The target is a GINS subunit domain-containing protein from Candidatus Lokiarchaeota.

Target sequence: MEKIGIKLEDSLNRVNFIFKNEEITTECINDYNRFSMLGSNFGPFEKGEKYNLPFFVALSLIENNIIKIAVNEKCDNVDVQRFAISERDNQMLLQRETFYFLNKIKEFKFFIEKEVEEKNKPKIDMDRFTSYSTNIVDSRLLKLLKLARSNLTLEDERRLTSSEIILFNKIRELIKIWRTFFLNNK

Starting minibinder: MKKKRKYENKPPPNIIRAIAYSTLNPDDLERFLEEFPDDDADPDDMRDELEDLYDALKKRFGV

Here is the predicted structure of the unmutated complex.
Amino acid sequence: MEKIGIKLEDSLNRVNFIFKNEEITTECINDYNRFSMLGSNFGPFEKGEKYNLPFFVALSLIENNIIKIAVNEKCDNVDVQRFAISERDNQMLLQRETFYFLNKIKEFKFFIEKEVEEKNKPKIDMDRFTSYSTNIVDSRLLKLLKLARSNLTLEDERRLTSSEIILFNKIRELIKIWRTFFLNNK
Amino acid sequence: MKKKRKYENKPPPNIIRAIAYSTLNPDDLERFLEEFPDDDADPDDMRDELEDLYDALKKRFGV
């Protein structure tokens, strides 16, 4: 138990690393030559063509005006506002379309921070994104804590994202130890 | 409209730096950006360093 915080953080970092290799759907907006990075080949990119790209390269190509992300994949201030409102207004964890929902928000937040530092976006966009993402994380955390105290159904389990399953299992382990200590006559 | 040349190209420093932002942990990213602050660095040196740091992360995470 002495290393619970370190083990949790390592597990979350590992999941986020795996997420960054997940592909997203993009569309090329400017021709670009083939290149290789990190053991993979990318392109050539032809304007108007669609490409499934690992997340770690997709944001870089957006920054350089080579691609745009498909509408259903984007995660801007309007999207995270919608996510925050829907999560707030529902008493149950919402099942999200991607297992890596929170990881995706985390990575888009980092992208927006960089865009603000480079003066491509106003600081208010970062402030809004941060506020909405905080609301999403905290709202889901509250519901996860409630769920950790009860018996998990298969439907409830499907509502948890990748990183939330890791946290959920750790919380249940701690709750079990706590209850055993105080409820056991030994 | 017109097709780019066919050869593989090394990505320019701004692409490599953007990929570093999306792949490295904060401490490694800070050191990488301090070592390669400008676009006049050799892209091969930048790519090699990024790949070394990325491979270390893969080893750490068992992927």
């Amino acid at each position: 138990m002495e290393k619970i915080g370190i083990k949790l953080e390592d597990s979350l970092n590992r999941v986020n690393f795996i997420f960054k290799n997940e592909e997203i759907t993009t569309e090329c907006i400017n021709d670009y030559n083939r290149f290789s990075m990190l053991g993979s080949n990318f392109g050539p990119f032809e304007k108007g063509e669609k490409y499934n790209l690992p997340f770690f390269v997709a944001l870089s190509l957006i920054e350089n005006n080579i691609i745009k992300i498909a509408v259903n994949e984007k995660c801007d201030n309007v999207d995270v506002q919608r996510f925050a409102i829907s999560e707030r207004d529902n008493q149950m964890l919402l099942q999200r379309e991607t297992f890596y929902f929170l990881n995706k928000i985390k990575e888009f937040k980092f992208f927006i921070e960089k865009e603000v530092e480079e003066k491509n976006k106003p600081k208010i966009d970062m402030d809004r994104f941060t506020s909405y993402s905080t609301n999403i994380v905290d709202s889901r955390l509250l519901k996860l804590l409630k769920l950790a105290r009860s018996n998990l159904t298969l439907e409830d389990e499907r509502r948890l994202t990748s990183s939330e399953i890791i946290l959920f299992n750790k919380i249940r382990e701690l709750i079990k130890i706590w209850r055993t200590f105080f409820l056991n006559n030994k | 409209m017109k097709k780019k040349r066919k050869y593989e190209n090394k990505p320019p420093p701004n692409i490599i730096r953007a990929i570093a932002y999306s792949t490295l942990n904060p401490d490694d990213l800070e050191r990488f950006l301090e070592e390669f602050p400008d676009d006049d660095a050799d892209p091969d040196d930048m790519r090699d360093e990024l790949e070394d740091l990325y491979d270390a992360l893969k080893k750490r995470f068992g992927v």

All structures and binding effects here are computed, not measured, and may be mistaken.

## Variant 1: I16Q

The starting design is the first template. Its Ile16, in helix 1, rests against the target's Met37. Variant I16Q has far lower predicted affinity than the template.

No reliable bound arrangement emerges, so there are no new contacts to inspect. Methionine offers a greasy surface, and a polar amide is probably a poor substitute for isoleucine against it. Ile16 stays.

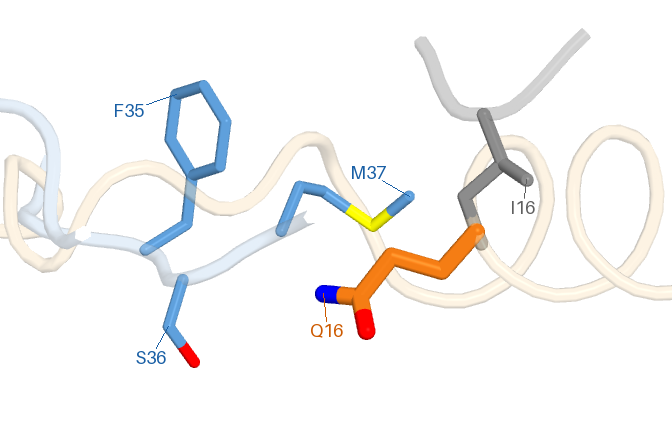
I16Q overlaid on the template's pose near target Phe35, Ser36 and Met37, with the old side chain gray, the new one orange and target residues blue. In every panel, a dashed line is a polar contact in that particular model; a bond that most other predictions lack is treated as absent in the text.

## Variant 2: E51S and Y54S

Both positions are in helix 3. Glu51 touches target Leu38 and hydrogen-bonds to its backbone, while Tyr54 lies against target Phe17 and Leu38 and hydrogen-bonds to Asn21. The E51S/Y54S variant is predicted to lose much of its affinity.

The binder cannot be placed with confidence. Serines are probably too short to reach these partners, though the cost cannot be divided between the two mutations. Neither is kept.

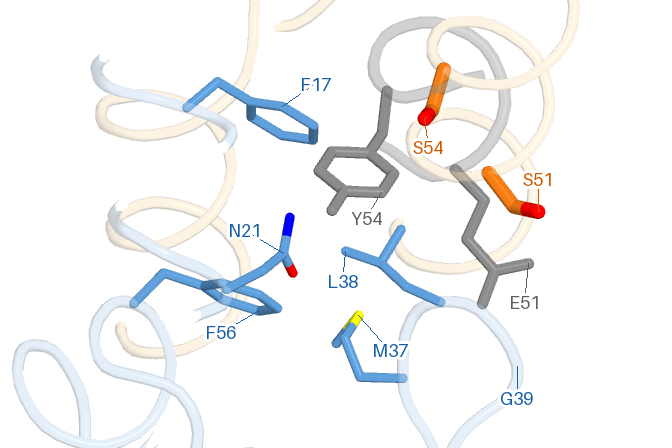
E51S and Y54S with target Phe17, Asn21 and Leu38.

## Variant 3: K6E and S22Y

Lys6 is a loop residue with no steady target contact. Ser22, in helix 1, touches target Phe56 and hydrogen-bonds to its backbone, while its own backbone bonds to target Lys20. Taken together, K6E and S22Y appear to strongly disfavor binding in the prediction.

The docking becomes uncertain, and the pair is dropped. A rigid ring may not fit where serine sits, but the charge reversal at position 6 could also contribute.

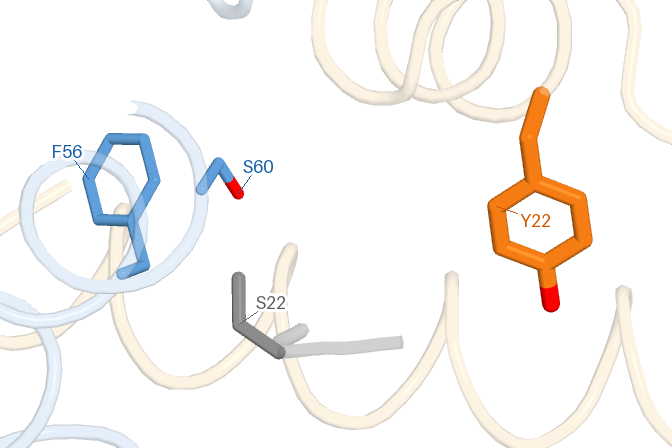
S22Y overlaid on the template's pose beside target Phe56 and Ser60.

## Variant 4: E8W

Glu8, in the loop before helix 1, only grazes target Arg34. If the binder undergoes E8W, its complex is expected to form far less readily.

No dependable pose results, and so faint a contact does not explain so large a loss. Removing a negative charge near the arginine is one possibility, and adding bulk to the loop is another. Glu8 stays.

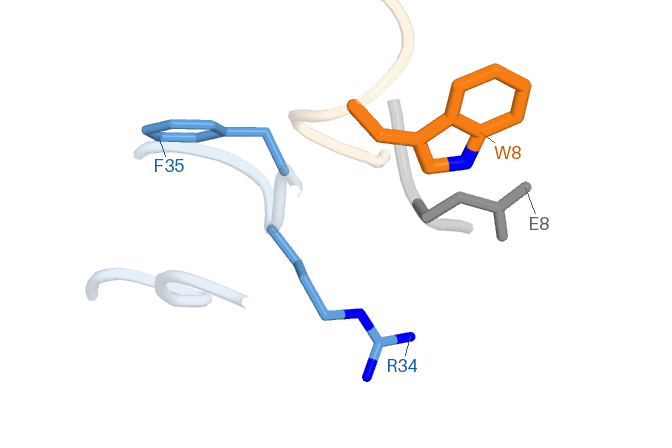
E8W overlaid on the template's pose near target Arg34 and Phe35.

## Variant 5: K4G and Y54W

Loop residue Lys4 brushes target Asn33, and Tyr54 spans target Phe17 and Leu38 while bonding to Asn21. Compared with the template, the binder carrying K4G and Y54W shows a large loss of predicted affinity.

Its position on the target is unresolved. Tryptophan is aromatic too, but it is wider and lacks the hydroxyl, so it may fit badly. An effect of the glycine cannot be excluded, and both are discarded.

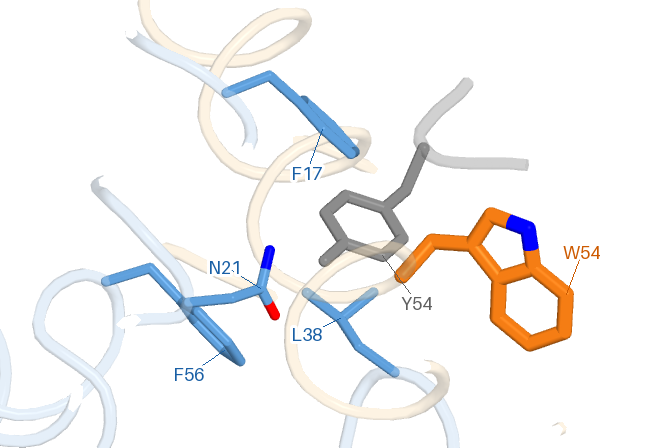
Y54W overlaid on the template's pose among target Phe17, Asn21, Leu38 and Phe56.

## Variant 6: S22Q

This time Ser22, the helix 1 partner of target Lys20 and Phe56, changes alone. Predicted affinity for variant S22Q is higher than for the template.

Gln22 keeps the backbone bond to Lys20 and gives up the one to Phe56, but it now lies against both Phe56 and target Leu59. A longer, flexible side chain probably covers more of this hydrophobic patch, bending where tyrosine might not. S22Q joins the template.

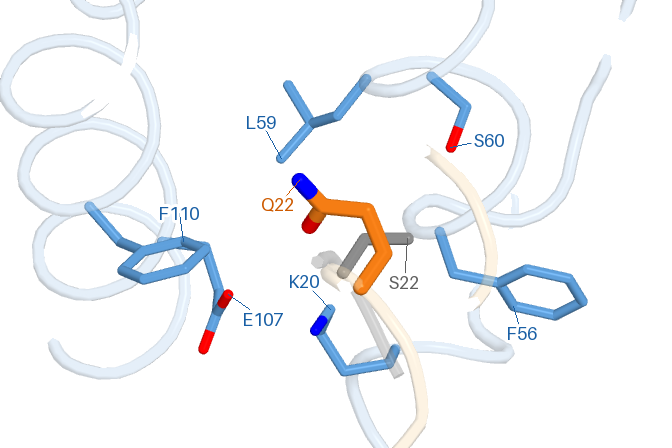
S22Q with target Lys20, Phe56, Leu59 and Ser60.

## Variant 7: F61D

Phe61, near the end of helix 3, lies across target Asn13, Arg14 and Phe17, and its backbone hydrogen-bonds to Arg14. The F61D variant is expected to lose a great deal of affinity.

No trustworthy complex comes out. Aspartate might look like a natural partner for Arg14, but the site seems to need a broad packing surface, which a small charged group cannot supply. The template keeps Phe61.

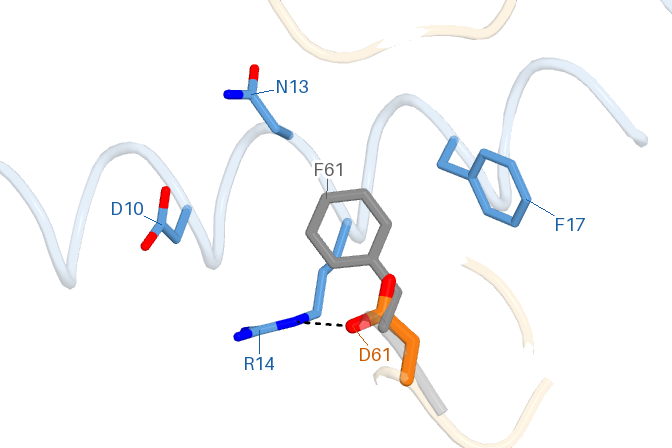
F61D with target Asp10, Asn13, Arg14 and Phe17.

## Variant 8: T23Q and L57V

Thr23 in helix 1 touches target Phe56, and Leu57 in helix 3 touches target Phe17. As a pair, T23Q and L57V appear to weigh heavily against modelled binding.

The variant has no well-defined pose and is set aside. Glutamine may be too long for its spot, or valine, which also suits helices less well, may fall short of Phe17.

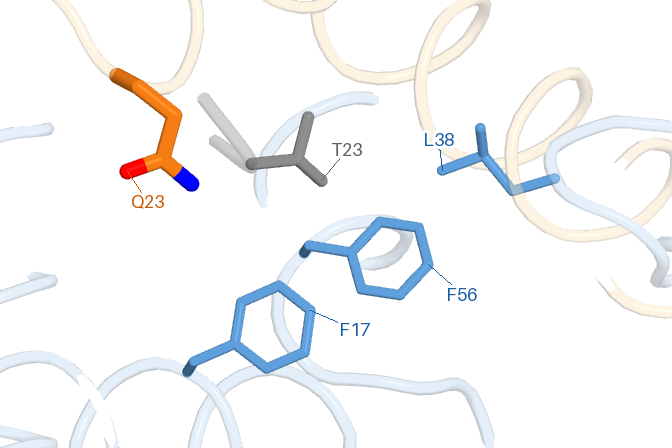
T23Q overlaid on the template's pose, with target Phe17, Leu38 and Phe56.

## Variant 9: N14H

The binder's Asn14, in helix 1, hydrogen-bonds to target Asn64. With N14H, the complex is predicted to form about as readily as before.

His14 loses that bond and only skims target Tyr32 and Asn64. The bond probably contributes little, or the light new contacts make up for it. The template is unchanged.

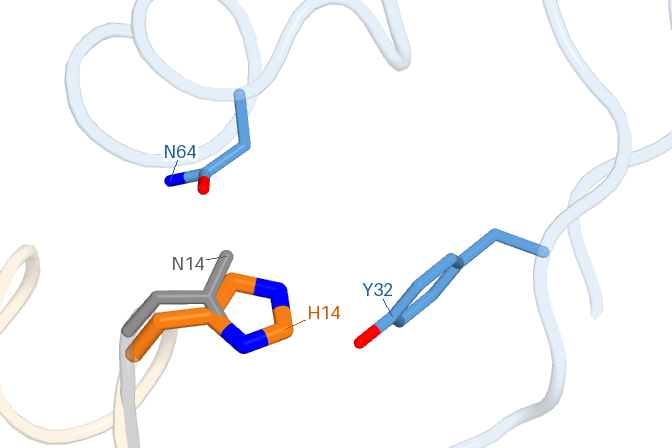
N14H with target Tyr32 and Asn64.

## Variant 10: R47P and Y54I

In helix 3, Arg47 leans on target Met37, and Tyr54 meets target Phe17, Asn21 and Leu38. Relative to the template, the binder carrying R47P and Y54I shows a steep drop in computed affinity.

No convincing binding mode remains. Proline lacks the backbone NH that a helix uses for hydrogen bonding, and isoleucine lacks tyrosine's ring and reach. Either could account for the result, and neither is kept.

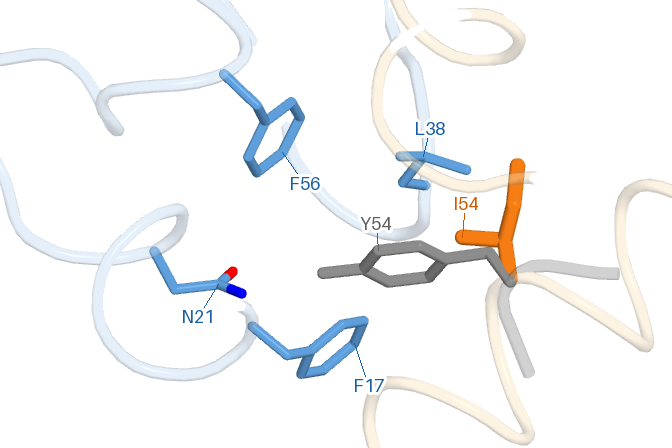
Y54I overlaid on the template's pose among target Phe17, Asn21, Leu38 and Phe56.

## Variant 11: Y54Q and F61P

Tyr54 and Phe61 are two turns apart on helix 3, and both touch target Phe17, along with Leu38 and Arg14 respectively. Variant Y54Q/F61P has much lower predicted affinity than the template.

Its placement is too uncertain to assign contacts. Losing both rings probably strips away much of this helix's packing, and proline may distort its end. The pair is rejected.

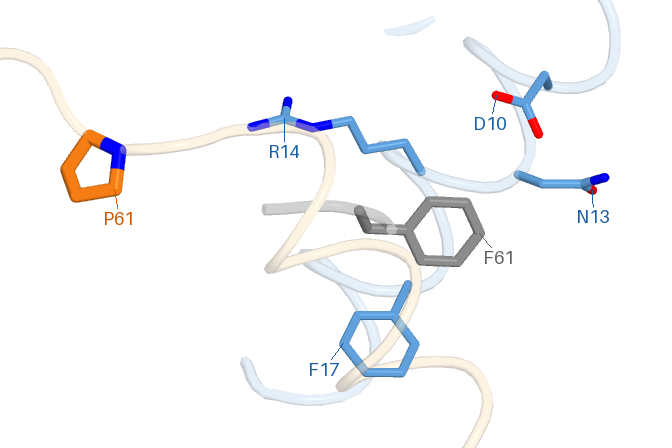
F61P overlaid on the template's pose near target Asp10, Asn13, Arg14 and Phe17.

## Variant 12: L57F and F61N

Leu57 sits on target Phe17, and Phe61 covers target Asn13, Arg14 and Phe17. The L57F/F61N variant is predicted to lose affinity.

Phe57 still meets Phe17, but Asn61 touches only Arg14. Elsewhere, Tyr54 loses its hydrogen bond to target Asn21, and Arg60 loses its salt bridge to target Asp10. Reduced coverage at position 61 is a plausible cause, although the mutations are not separated. The template stands.

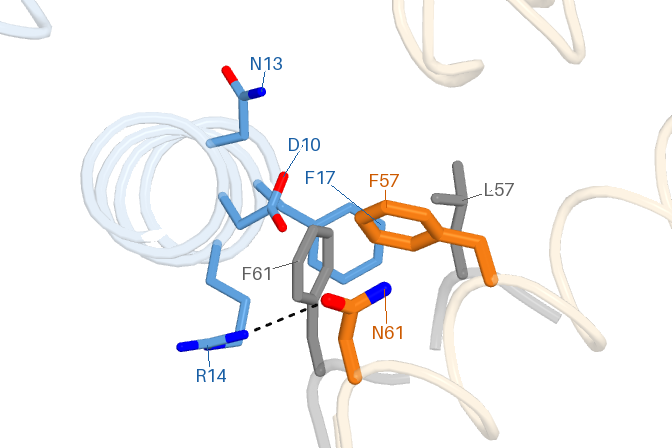
L57F and F61N with target Asp10, Asn13, Arg14 and Phe17.

## Variant 13: I19V and F61Y

Ile19, in helix 1, contacts target Met37 and Phe56, with a backbone hydrogen bond to Ser60. Phe61 lies over target Asn13, Arg14 and Phe17. Taken together, I19V and F61Y appear roughly neutral for predicted binding.

Both new residues keep their predecessors' contacts, as suits conservative changes, though the binder's Arg47 and Leu50 come away from Met37. The mutations could each be harmless or could offset each other. The pair is not adopted.

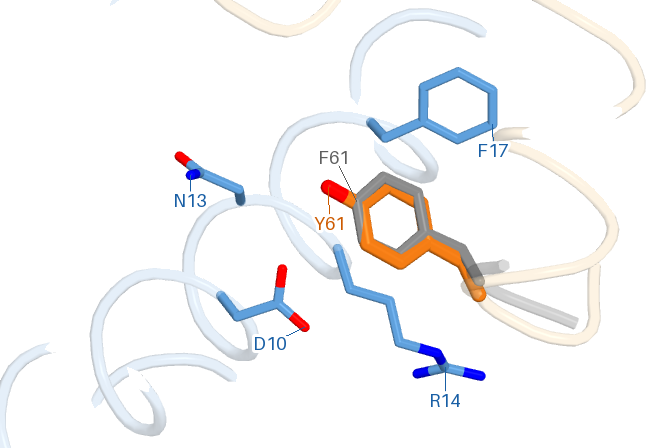
F61Y with target Asp10, Asn13, Arg14 and Phe17.

## Variant 14: Y21K

Tyr21, in helix 1, rests against target Phe110. If the binder undergoes Y21K, its complex is expected to form more readily.

Lys21 instead makes a salt bridge with target Glu63. That charge pair seems to outweigh both the aromatic contact and the loss of binder Glu51's packing and hydrogen bond with target Leu38. The template now carries Y21K and S22Q.

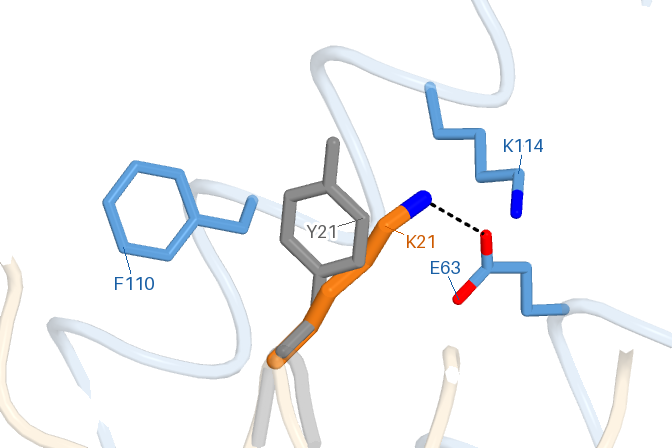
Y21K with target Glu63, Phe110 and Lys114.

## Variant 15: F61V

Phe61 still covers target Asn13, Arg14 and Phe17. Compared with the template, the binder carrying F61V shows a loss of predicted affinity.

Val61 keeps the backbone bond to Arg14 and touches Arg14 and Phe17, but misses Asn13. Binder Arg60 loses its salt bridge to target Asp10, although Glu51 regains its hold on target Leu38. Being hydrophobic is apparently not enough here without the size of a ring. F61V is dropped.

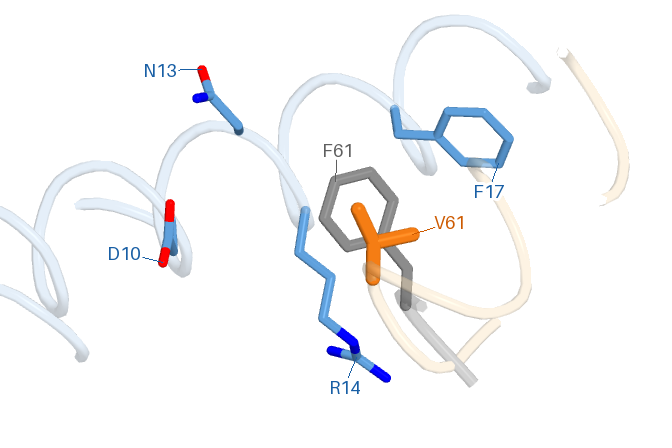
F61V with target Asp10, Asn13, Arg14 and Phe17.

## Variant 16: K10T and F61Y

Lys10, in the loop before helix 1, has no lasting target contact, while Phe61 meets target Asn13, Arg14 and Phe17. The K10T/F61Y variant is predicted to gain affinity.

Tyr61 preserves the phenylalanine's contacts, and Thr10 just brushes target Ser36. Binder Asn9 now touches target Phe35, Arg47 touches Ser36, and Glu51 bonds to the Leu38 backbone, while Ile19 leaves target Met37. Threonine may help the loop settle along the target's strand, but neither mutation is tested alone, so the credit remains open. Both are kept.

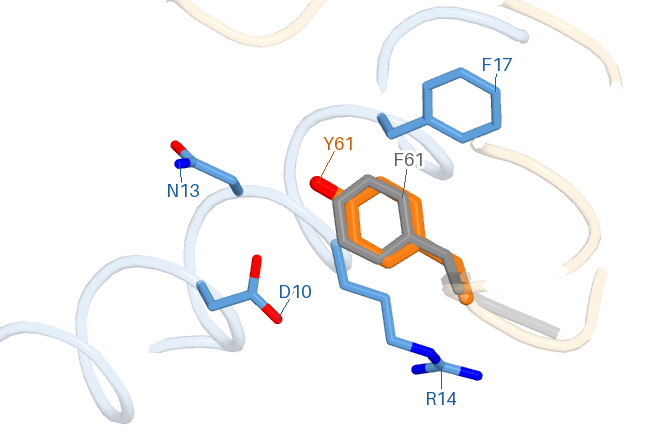
F61Y beside target Asp10, Asn13, Arg14 and Phe17.

## What the target wants

The best design carries K10T, Y21K, S22Q and F61Y. It ranks far above the start in predicted binding, with a confidently modelled interface.

Final sequence: MKKKRKYENTPPPNIIRAIAKQTLNPDDLERFLEEFPDDDADPDDMRDELEDLYDALKKRYGV

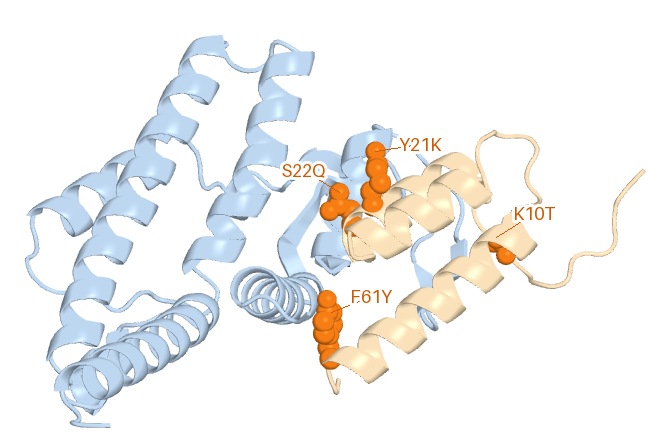
The final complex, with the target pale blue, the binder pale orange and side chains that differ from the start as orange spheres.

The predictions favor hydrophobic cover over the target's Phe35, Met37 and Phe56, supplied by binder Pro11, Ile15, Ile16, Ile19 and Leu50. On helix 1 they also favor a flexible glutamine at 22, reaching target Phe56 and Leu59, and a lysine at 21, facing target Glu63. Position 14 tolerates histidine.

On helix 3, they favor surrounding target Phe17 with Tyr54, Leu57 and an aromatic ring at 61, either phenylalanine or tyrosine, with Arg60 paired to target Asp10. Every replacement of Tyr54 fares far worse, though always alongside a second mutation.

They disfavor a polar glutamine at 16, smaller or acidic residues at 61, and tryptophan in place of Glu8. Tyrosine at 22 and proline in helix 3 also look best avoided, although that evidence comes only from double mutants.